# Mutating a helical minibinder against LSm6

The starting design is a 90-residue minibinder with three helices, set against the U6 snRNA-associated Sm-like protein LSm6 from Pezizomycotina. All structures and binding effects described here are computed, and none has been measured.

Target sequence: MSAEPESAPNGDSGDARDPSGFLSEIIGAPVTVKLNSGVVYKGELQSVDGYMNIALEDSKEFVDGKLRRNYGDAFIRGNNVMYISADAAQ

Starting binder: SLKDERKKYQVVPIYLYYRIYLLVEREGKRMSLKDILKQYKKEFKKVKKEVYKELKEAYGDLADEAMKEMEEEHEKNIEALKKLYKKVNQ

Modelled complex:
Amino acid sequence: MSAEPESAPNGDSGDARDPSGFLSEIIGAPVTVKLNSGVVYKGELQSVDGYMNIALEDSKEFVDGKLRRNYGDAFIRGNNVMYISADAAQ
Amino acid sequence: SLKDERKKYQVVPIYLYYRIYLLVEREGKRMSLKDILKQYKKEFKKVKKEVYKELKEAYGDLADEAMKEMEEEHEKNIEALKKLYKKVNQ
Repeated sequence: MSAEPESAPNGDSGDARDPSGFLSEIIGAPVTVKLNSGVVYKGELQSVDGYMNIALEDSKEFVDGKLRRNYGDAFIRGNNVMYISADAAQ
Repeated sequence: SLKDERKKYQVVPIYLYYRIYLLVEREGKRMSLKDILKQYKKEFKKVKKEVYKELKEAYGDLADEAMKEMEEEHEKNIEALKKLYKKVNQ
């Protein structure tokens, strides 16, 4: 099952700064996703789609620094995301 | 080390930039460049405040150097959004 998503737009991105290549480099890496609400998710980045929605694997939800839930796969709406940071590999 | 923490937060401006990048691709013919940059700057200010708070707690006065790199990425993103806007509105 190695099929790649094919529905993403083929932007003519060679001339402008194109962030999609960088985000592709961190696919599979542990990340922290901070939401506008202050809630934090930590998990492995599985995908970022054309609306900046985020799929995480083995994710955990933290509220006020305390683990609130263990999720497996999580889907986070892009409009809720404040930022993503890459975690150190452990 | 502080250098490793700064690299971790370099991802932060790239995600924000990509969200606004997609906004320009979808709505750039209907928005002014001034409004696009205003939105980007507003969101960056919010993210910068949160990241600075975290770095200040961890590194004290050394946090300022880490923020300098985020500001440099911010300036590059502004120039890139200007180029994208021009391309979309050709």

Helix 1 makes most of the contacts. Its Tyr15 sits among the target's Met52, Ile54, Val81 and Ile84, its Tyr18 and Tyr21 lean on the target's Pro19, and its Arg19 and Arg26 hydrogen-bond to the target's backbone. From helix 2, Glu50 and Glu54 form salt bridges with the target's Lys34, while helix 3 meets the target's Arg17.

Each trial mutates the baseline, meaning the best binder so far.

## Trial 1: K8M, L22F and K87H

Together, these mutations are predicted to be harmless, and the baseline stays. Met8 extends from the target's Ala86 to Asp87 and Ala88, while Phe22 adds the target's Pro19 to leucine's contacts with Gly50 and Met52. His87 has no lasting partner. The extra contact brings no clear gain.

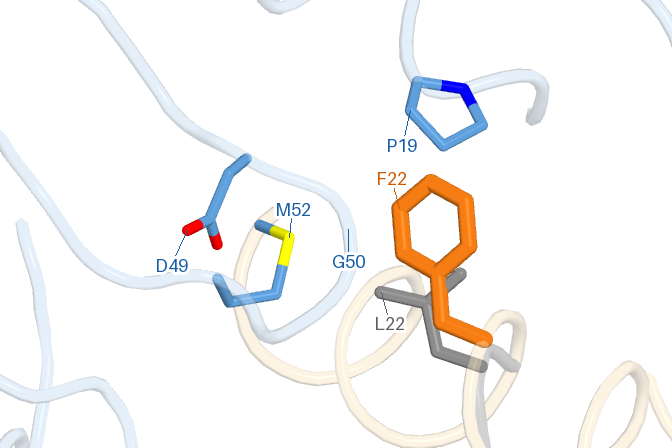
L22F, with the old side chain in gray, the new one in orange, and the target's Pro19, Asp49, Gly50 and Met52 in blue. Throughout, dashed lines are the polar contacts of just the one model drawn; the discussion ignores those that don't recur across predictions.

## Trial 2: V12I and L22R

The variant ties by the score and is set aside. Ile12 keeps valine's contact with the target's Tyr83 but loses Ser85. Arg22 gives up the target's Gly50, reaches Pro19 and hydrogen-bonds to Ser20. It still lies against Met52, so its long stem may substitute for leucine.

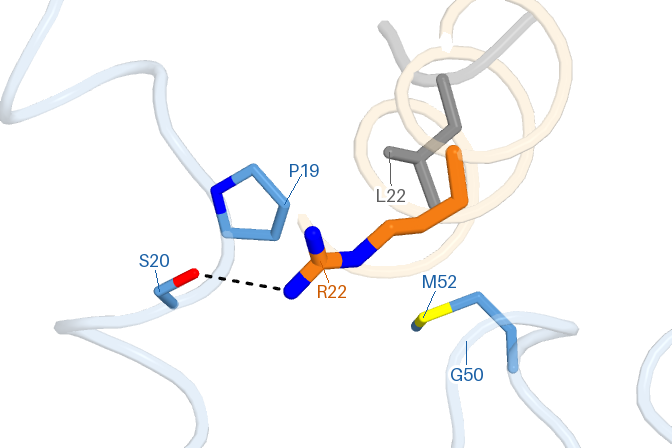
L22R beside the target's Pro19, Ser20, Gly50 and Met52.

## Trial 3: V11Y and Y15W

This pair is predicted to boost binding, and both mutations enter the baseline. Where Val11 only grazes the target, Tyr11 rests on Ile26 and Ala86 and hydrogen-bonds to Glu25. Trp15 loses tyrosine's hydrogen bond to the target's Met52 backbone, but keeps its hydrophobic neighbors and adds Val48 and Tyr83. The larger rings probably fill this surface better, though neither can take the credit alone.

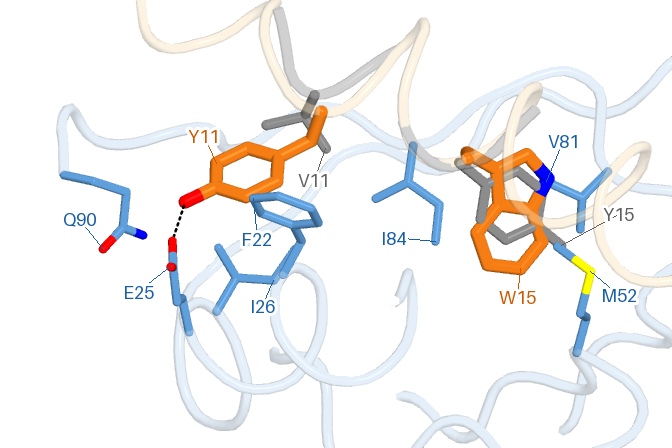
Y15W and V11Y among target residues including Phe22, Glu25, Ile26, Met52, Val81 and Ile84.

## Trial 4: K46R and E69M

Predicted binding is essentially unchanged, so neither mutation is kept. On helix 2, Lys46 only brushes the target's Asn36 and Met82, and Arg46 finds no consistent partner. Position 69, on helix 3, is off the interface with either side chain.

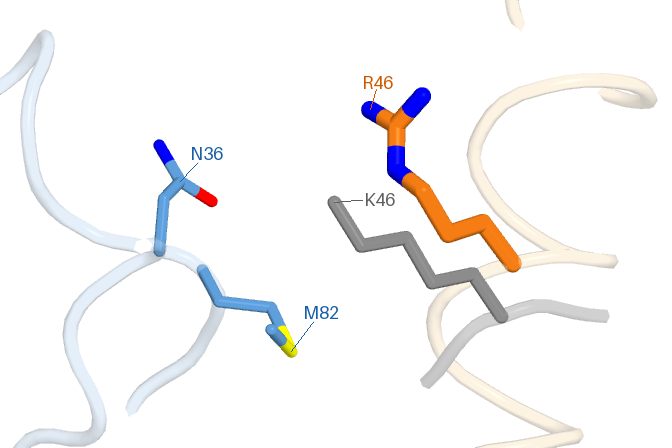
K46R near the target's Asn36 and Met82.

## Trial 5: Q10G and E69M

The modelled interface deteriorates, and the baseline holds. Neither position engages the target before or after, although the binder's Tyr11 loses the target's Ala86. Since E69M is tolerated in trial 4, suspicion falls on glycine, whose flexibility may weaken helix 1.

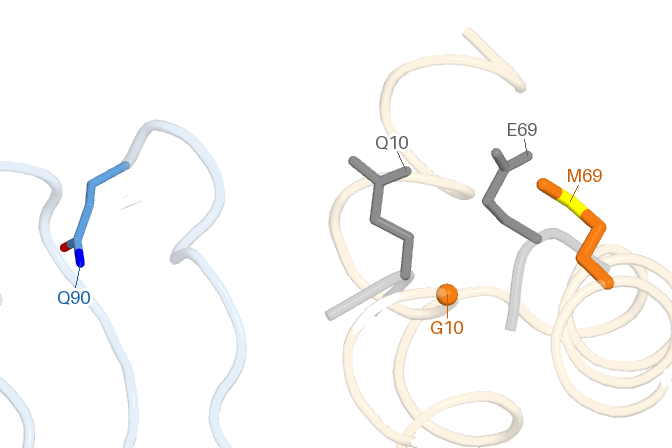
Q10G and E69M, shown with the target's Gln90.

## Trial 6: P13L and K46R

These mutations are predicted to be neutral and are not carried forward. Arg46 now hydrogen-bonds to the target's Asn36, while the binder's Tyr17 loses a backbone hydrogen bond and its Val47 leaves the target's Tyr83. Position 13 stays out of contact. Replacing proline often steadies a helix, but no net benefit appears here.

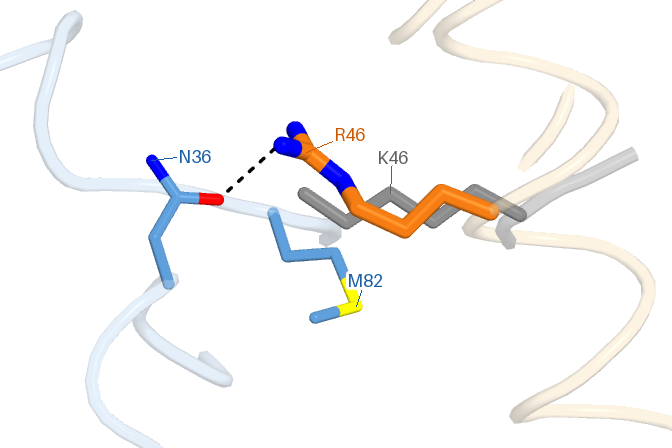
K46R with the target's Asn36 and Met82.

## Trial 7: L22K and K46R

The combination is predicted to diminish binding and is dropped. Arg46 again bonds to the target's Asn36, but Lys22 loses leucine's packing against Met52 and merely skims Gly50. K46R is tolerated in earlier trials, so that lost packing is the likelier cause. Charge alone seems insufficient, since arginine at position 22 keeps the contact and ties in trial 2.

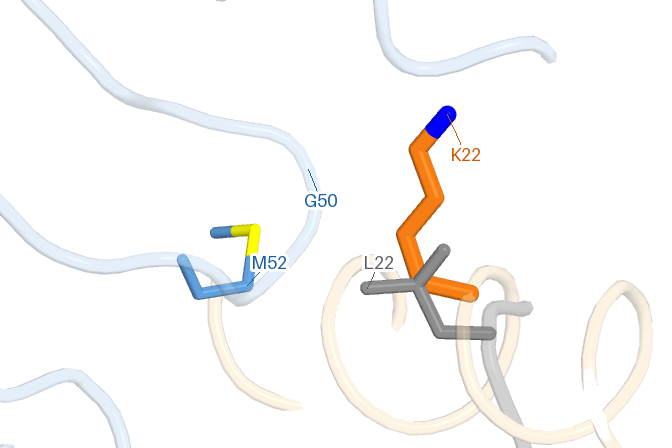
L22K beside the target's Gly50 and Met52.

## Trial 8: Y11V, P13M and W15Y

By the score, this variant is about level with the baseline, which keeps Tyr11 and Trp15. The restored Tyr15 regains its bond to the target's Met52 backbone. Val11 cannot bond to the target's Glu25, but now settles against Phe22, Ile84, Ser85 and Ala86. Met13 makes no lasting contact. The contacts do not fully explain why undoing trial 3 costs so little alongside P13M.

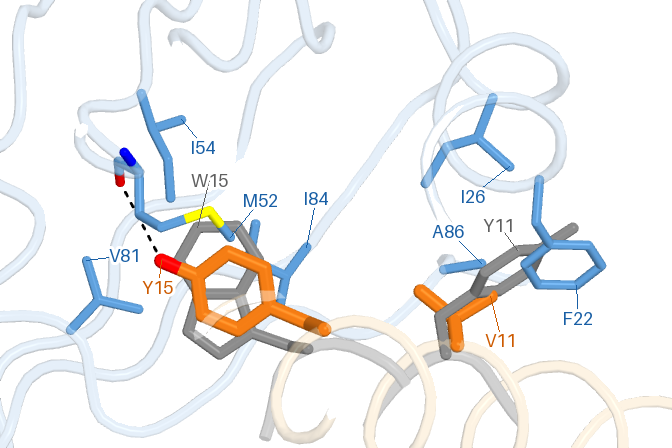
W15Y and Y11V among target residues including Phe22, Met52, Ile54, Ile84 and Ala86.

## Trial 9: V12I, Y18N and R19I

This set is predicted to destabilize the complex severely and is discarded. The binder can no longer be placed reliably, so its new contacts are unknown. In the baseline, Tyr18 covers the target's Pro19, Leu23 and Met52, and Arg19 bonds to the backbone of Gly78 and Val81. Asparagine offers much less packing surface, and isoleucine's side chain cannot hydrogen-bond. Either could be responsible, while V12I is tolerated in trial 2.

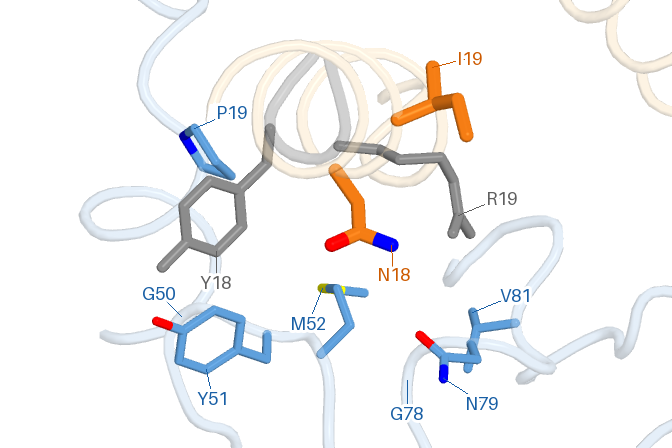
Y18N and R19I with target residues including Pro19, Met52, Gly78 and Val81.

## Trial 10: L22F, V51I and K83I

The modelled interface holds steady, and the baseline is retained. Phe22 keeps the target's Met52 and adds Pro19, Leu23 and Gly50. Ile51 touches the target's Tyr83 as valine does, and the binder's position 83 stays out of contact. Again, extra bulk at position 22 appears acceptable but unnecessary.

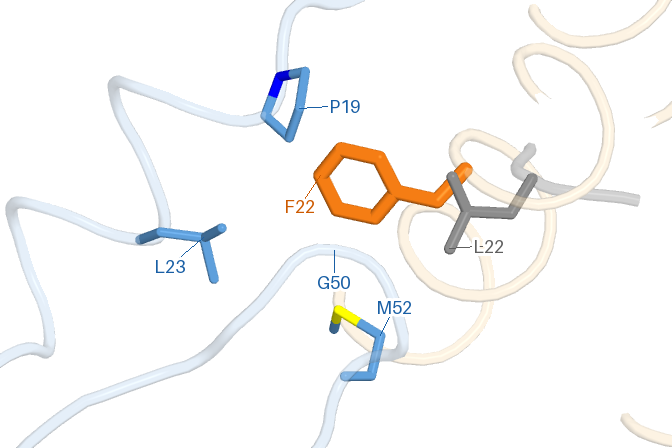
L22F with the target's Pro19, Leu23, Gly50 and Met52.

## Trial 11: K8D and Y17R

The pair is predicted to be harmful and is left behind. Asp8 keeps the backbone hydrogen bond to the target's Ala86 but loses Asp87. The binder's Tyr17 lies on the target's Arg17 and Pro19 and bonds to the nearby backbone, whereas its replacement hardly makes contact. The target's Arg17 also loses its salt bridge to the binder's Glu73. Both mutations bring like charges together, so repulsion may contribute at either site.

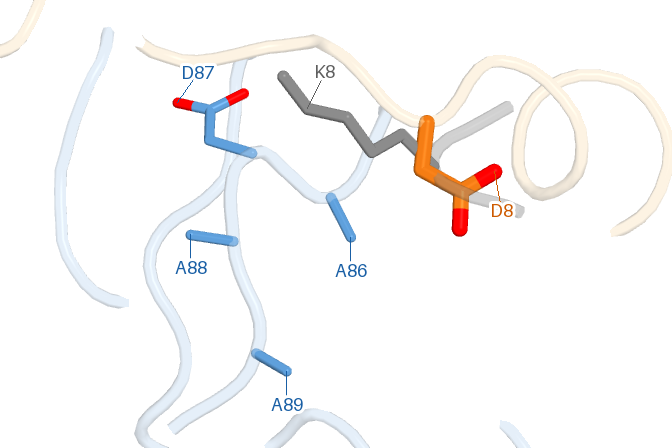
K8D beside the target's Ala86, Asp87, Ala88 and Ala89.

## Trial 12: E5I, E25K and K46R

These mutations are predicted to boost binding greatly, and all three join the baseline. Arg46 settles against the target's Met82, which lysine only grazes. The binder's Tyr18 trades the target's Leu23 for Ser20 and Phe22, its Tyr21 gains Asp18, and its Tyr17 lets go of the target's Arg17.

Binder positions 5 and 25 have no steady partners before or after, and the contacts do not explain so large a gain. Removing two glutamates makes the binder more positive, which might suit the target's acidic stretches. Earlier variants with K46R show no gain, so it is unlikely to act alone.

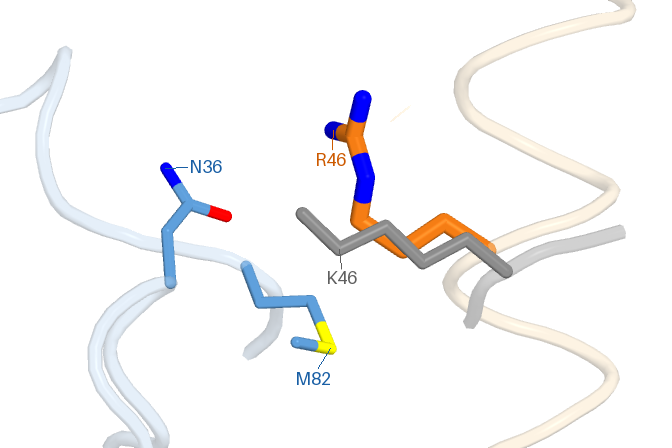
K46R alongside the target's Asn36 and Met82.

## Trial 13: Y21K and R26L

The variant is far inferior by the score and is rejected. Lys21 leaves tyrosine's place on the target's Asp18 and Pro19 for Arg17. Leu26 loses both arginine's bond to the target's Gly50 backbone and its contact with Tyr51, and the binder's Leu22 comes off Met52. Together, the mutations seem to loosen this end of helix 1.

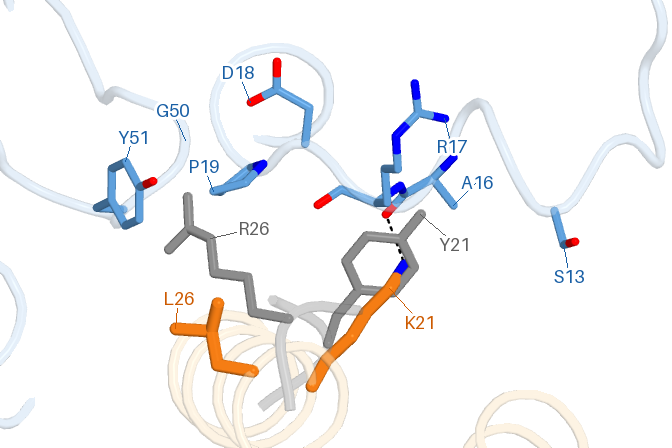
Y21K and R26L with target residues including Arg17, Asp18, Pro19, Gly50 and Tyr51.

## Trial 14: Y9M, V12L and Y18F

Predicted binding falls sharply, so the baseline stands. Met9 loses a faint contact with the target's Ser85, Leu12 still meets Tyr83, and Phe18 exchanges Ser20 for Leu23. The binder's Tyr11 also loses its bond to the target's Glu25. Tyr18's hydroxyl may matter, but these modest shifts single out no cause.

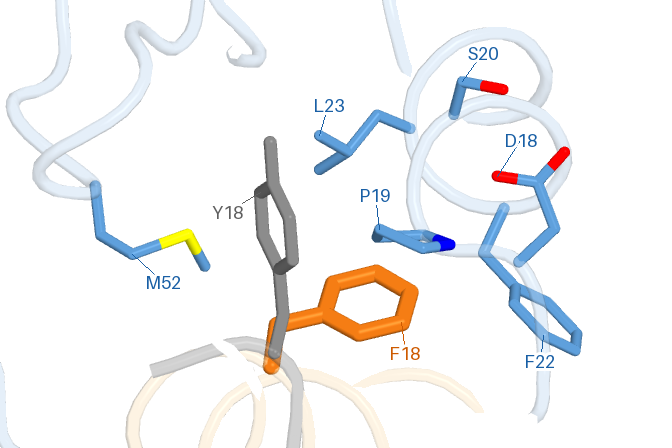
Y18F among the target's Asp18, Pro19, Ser20, Phe22, Leu23 and Met52.

## Trial 15: Y9H, L81I and L84F

This trio is predicted to be very harmful and is not adopted. His9 skims the target's Ser85 as tyrosine does. On helix 3, position 81 stays off the interface, and Phe84 loses leucine's contact with the target's Ala16. The binder's Arg46 also leaves Met82. These losses seem small for such a drop, so the binder's own packing may be disturbed.

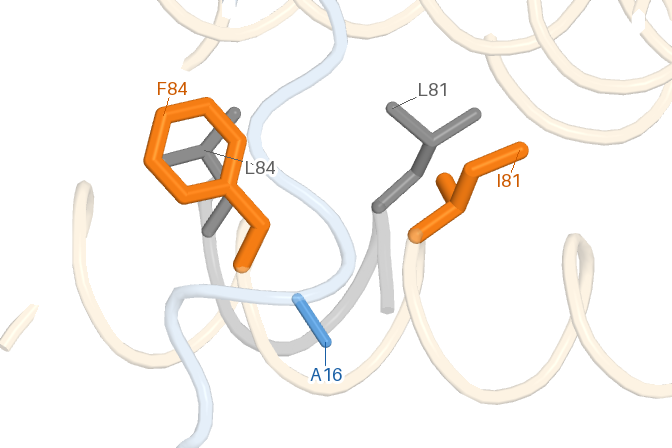
L84F and L81I, shown with the target's Ala16.

## Trial 16: Y17F, Y21I and E54R

The modelled interface deteriorates badly, and the mutations are discarded. The binder shifts, and neither Phe17 nor Ile21 keeps hold of the target's Pro19. Arg54 loses glutamate's salt bridge to the target's Lys34 and its hydrogen bond to Tyr83. A positive charge facing lysine is plausibly costly, but its effect cannot be separated from the loss of the tyrosines.

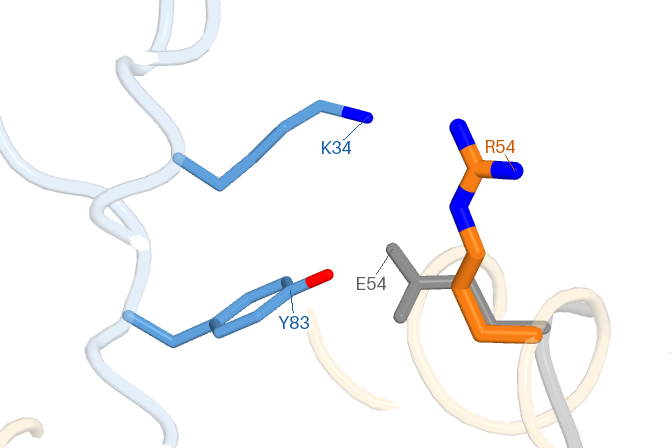
E54R near the target's Lys34 and Tyr83.

## The final design

The best design comes from trial 12 and carries E5I, V11Y, Y15W, E25K and K46R. It is far superior to the start by the score, and its interface is predicted with confidence.

Final binder: SLKDIRKKYQYVPIWLYYRIYLLVKREGKRMSLKDILKQYKKEFKRVKKEVYKELKEAYGDLADEAMKEMEEEHEKNIEALKKLYKKVNQ

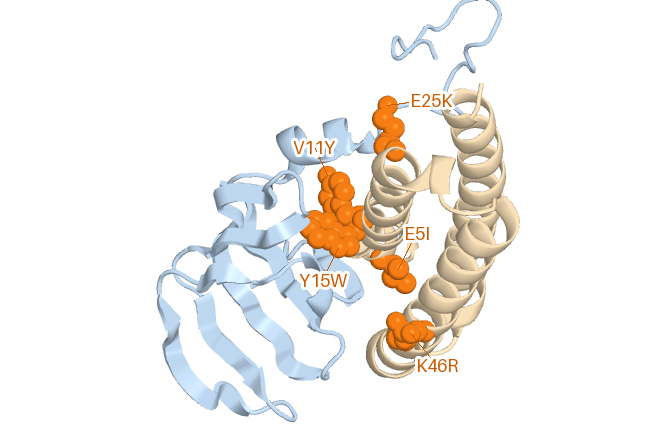
The final complex, with the target in pale blue, the binder in pale orange and the mutated side chains as orange spheres.

## What LSm6 wants from a binder

The predictions favor an aromatic face on helix 1. Trp15 fills the hydrophobic patch around the target's Met52, Ile54 and Ile84, and Tyr11 reaches Glu25 and Ile26, although the original tyrosine and valine do about as well alongside Met13. Binder tyrosines 17, 18 and 21 gather around the target's Pro19. Position 22 appears to need contact with Met52, which leucine, phenylalanine and arginine all provide.

Around this core, the models favor Arg19 and Arg26 for bonding to the target's backbone, Glu50 and Glu54 opposite its Lys34, and valine or isoleucine at position 51 against its Tyr83. They also favor the binder's Ile5, Lys25 and Arg46 as a set.

The predictions argue against glycine at position 10, lysine at 22, like charges facing each other, and stripping out the tyrosines or arginines of helix 1. Even conservative sets of swaps involving Tyr9, Tyr18 or the helix 3 leucines at 81 and 84 fare poorly. Every trial combines mutations, so each warning about a single position remains an inference.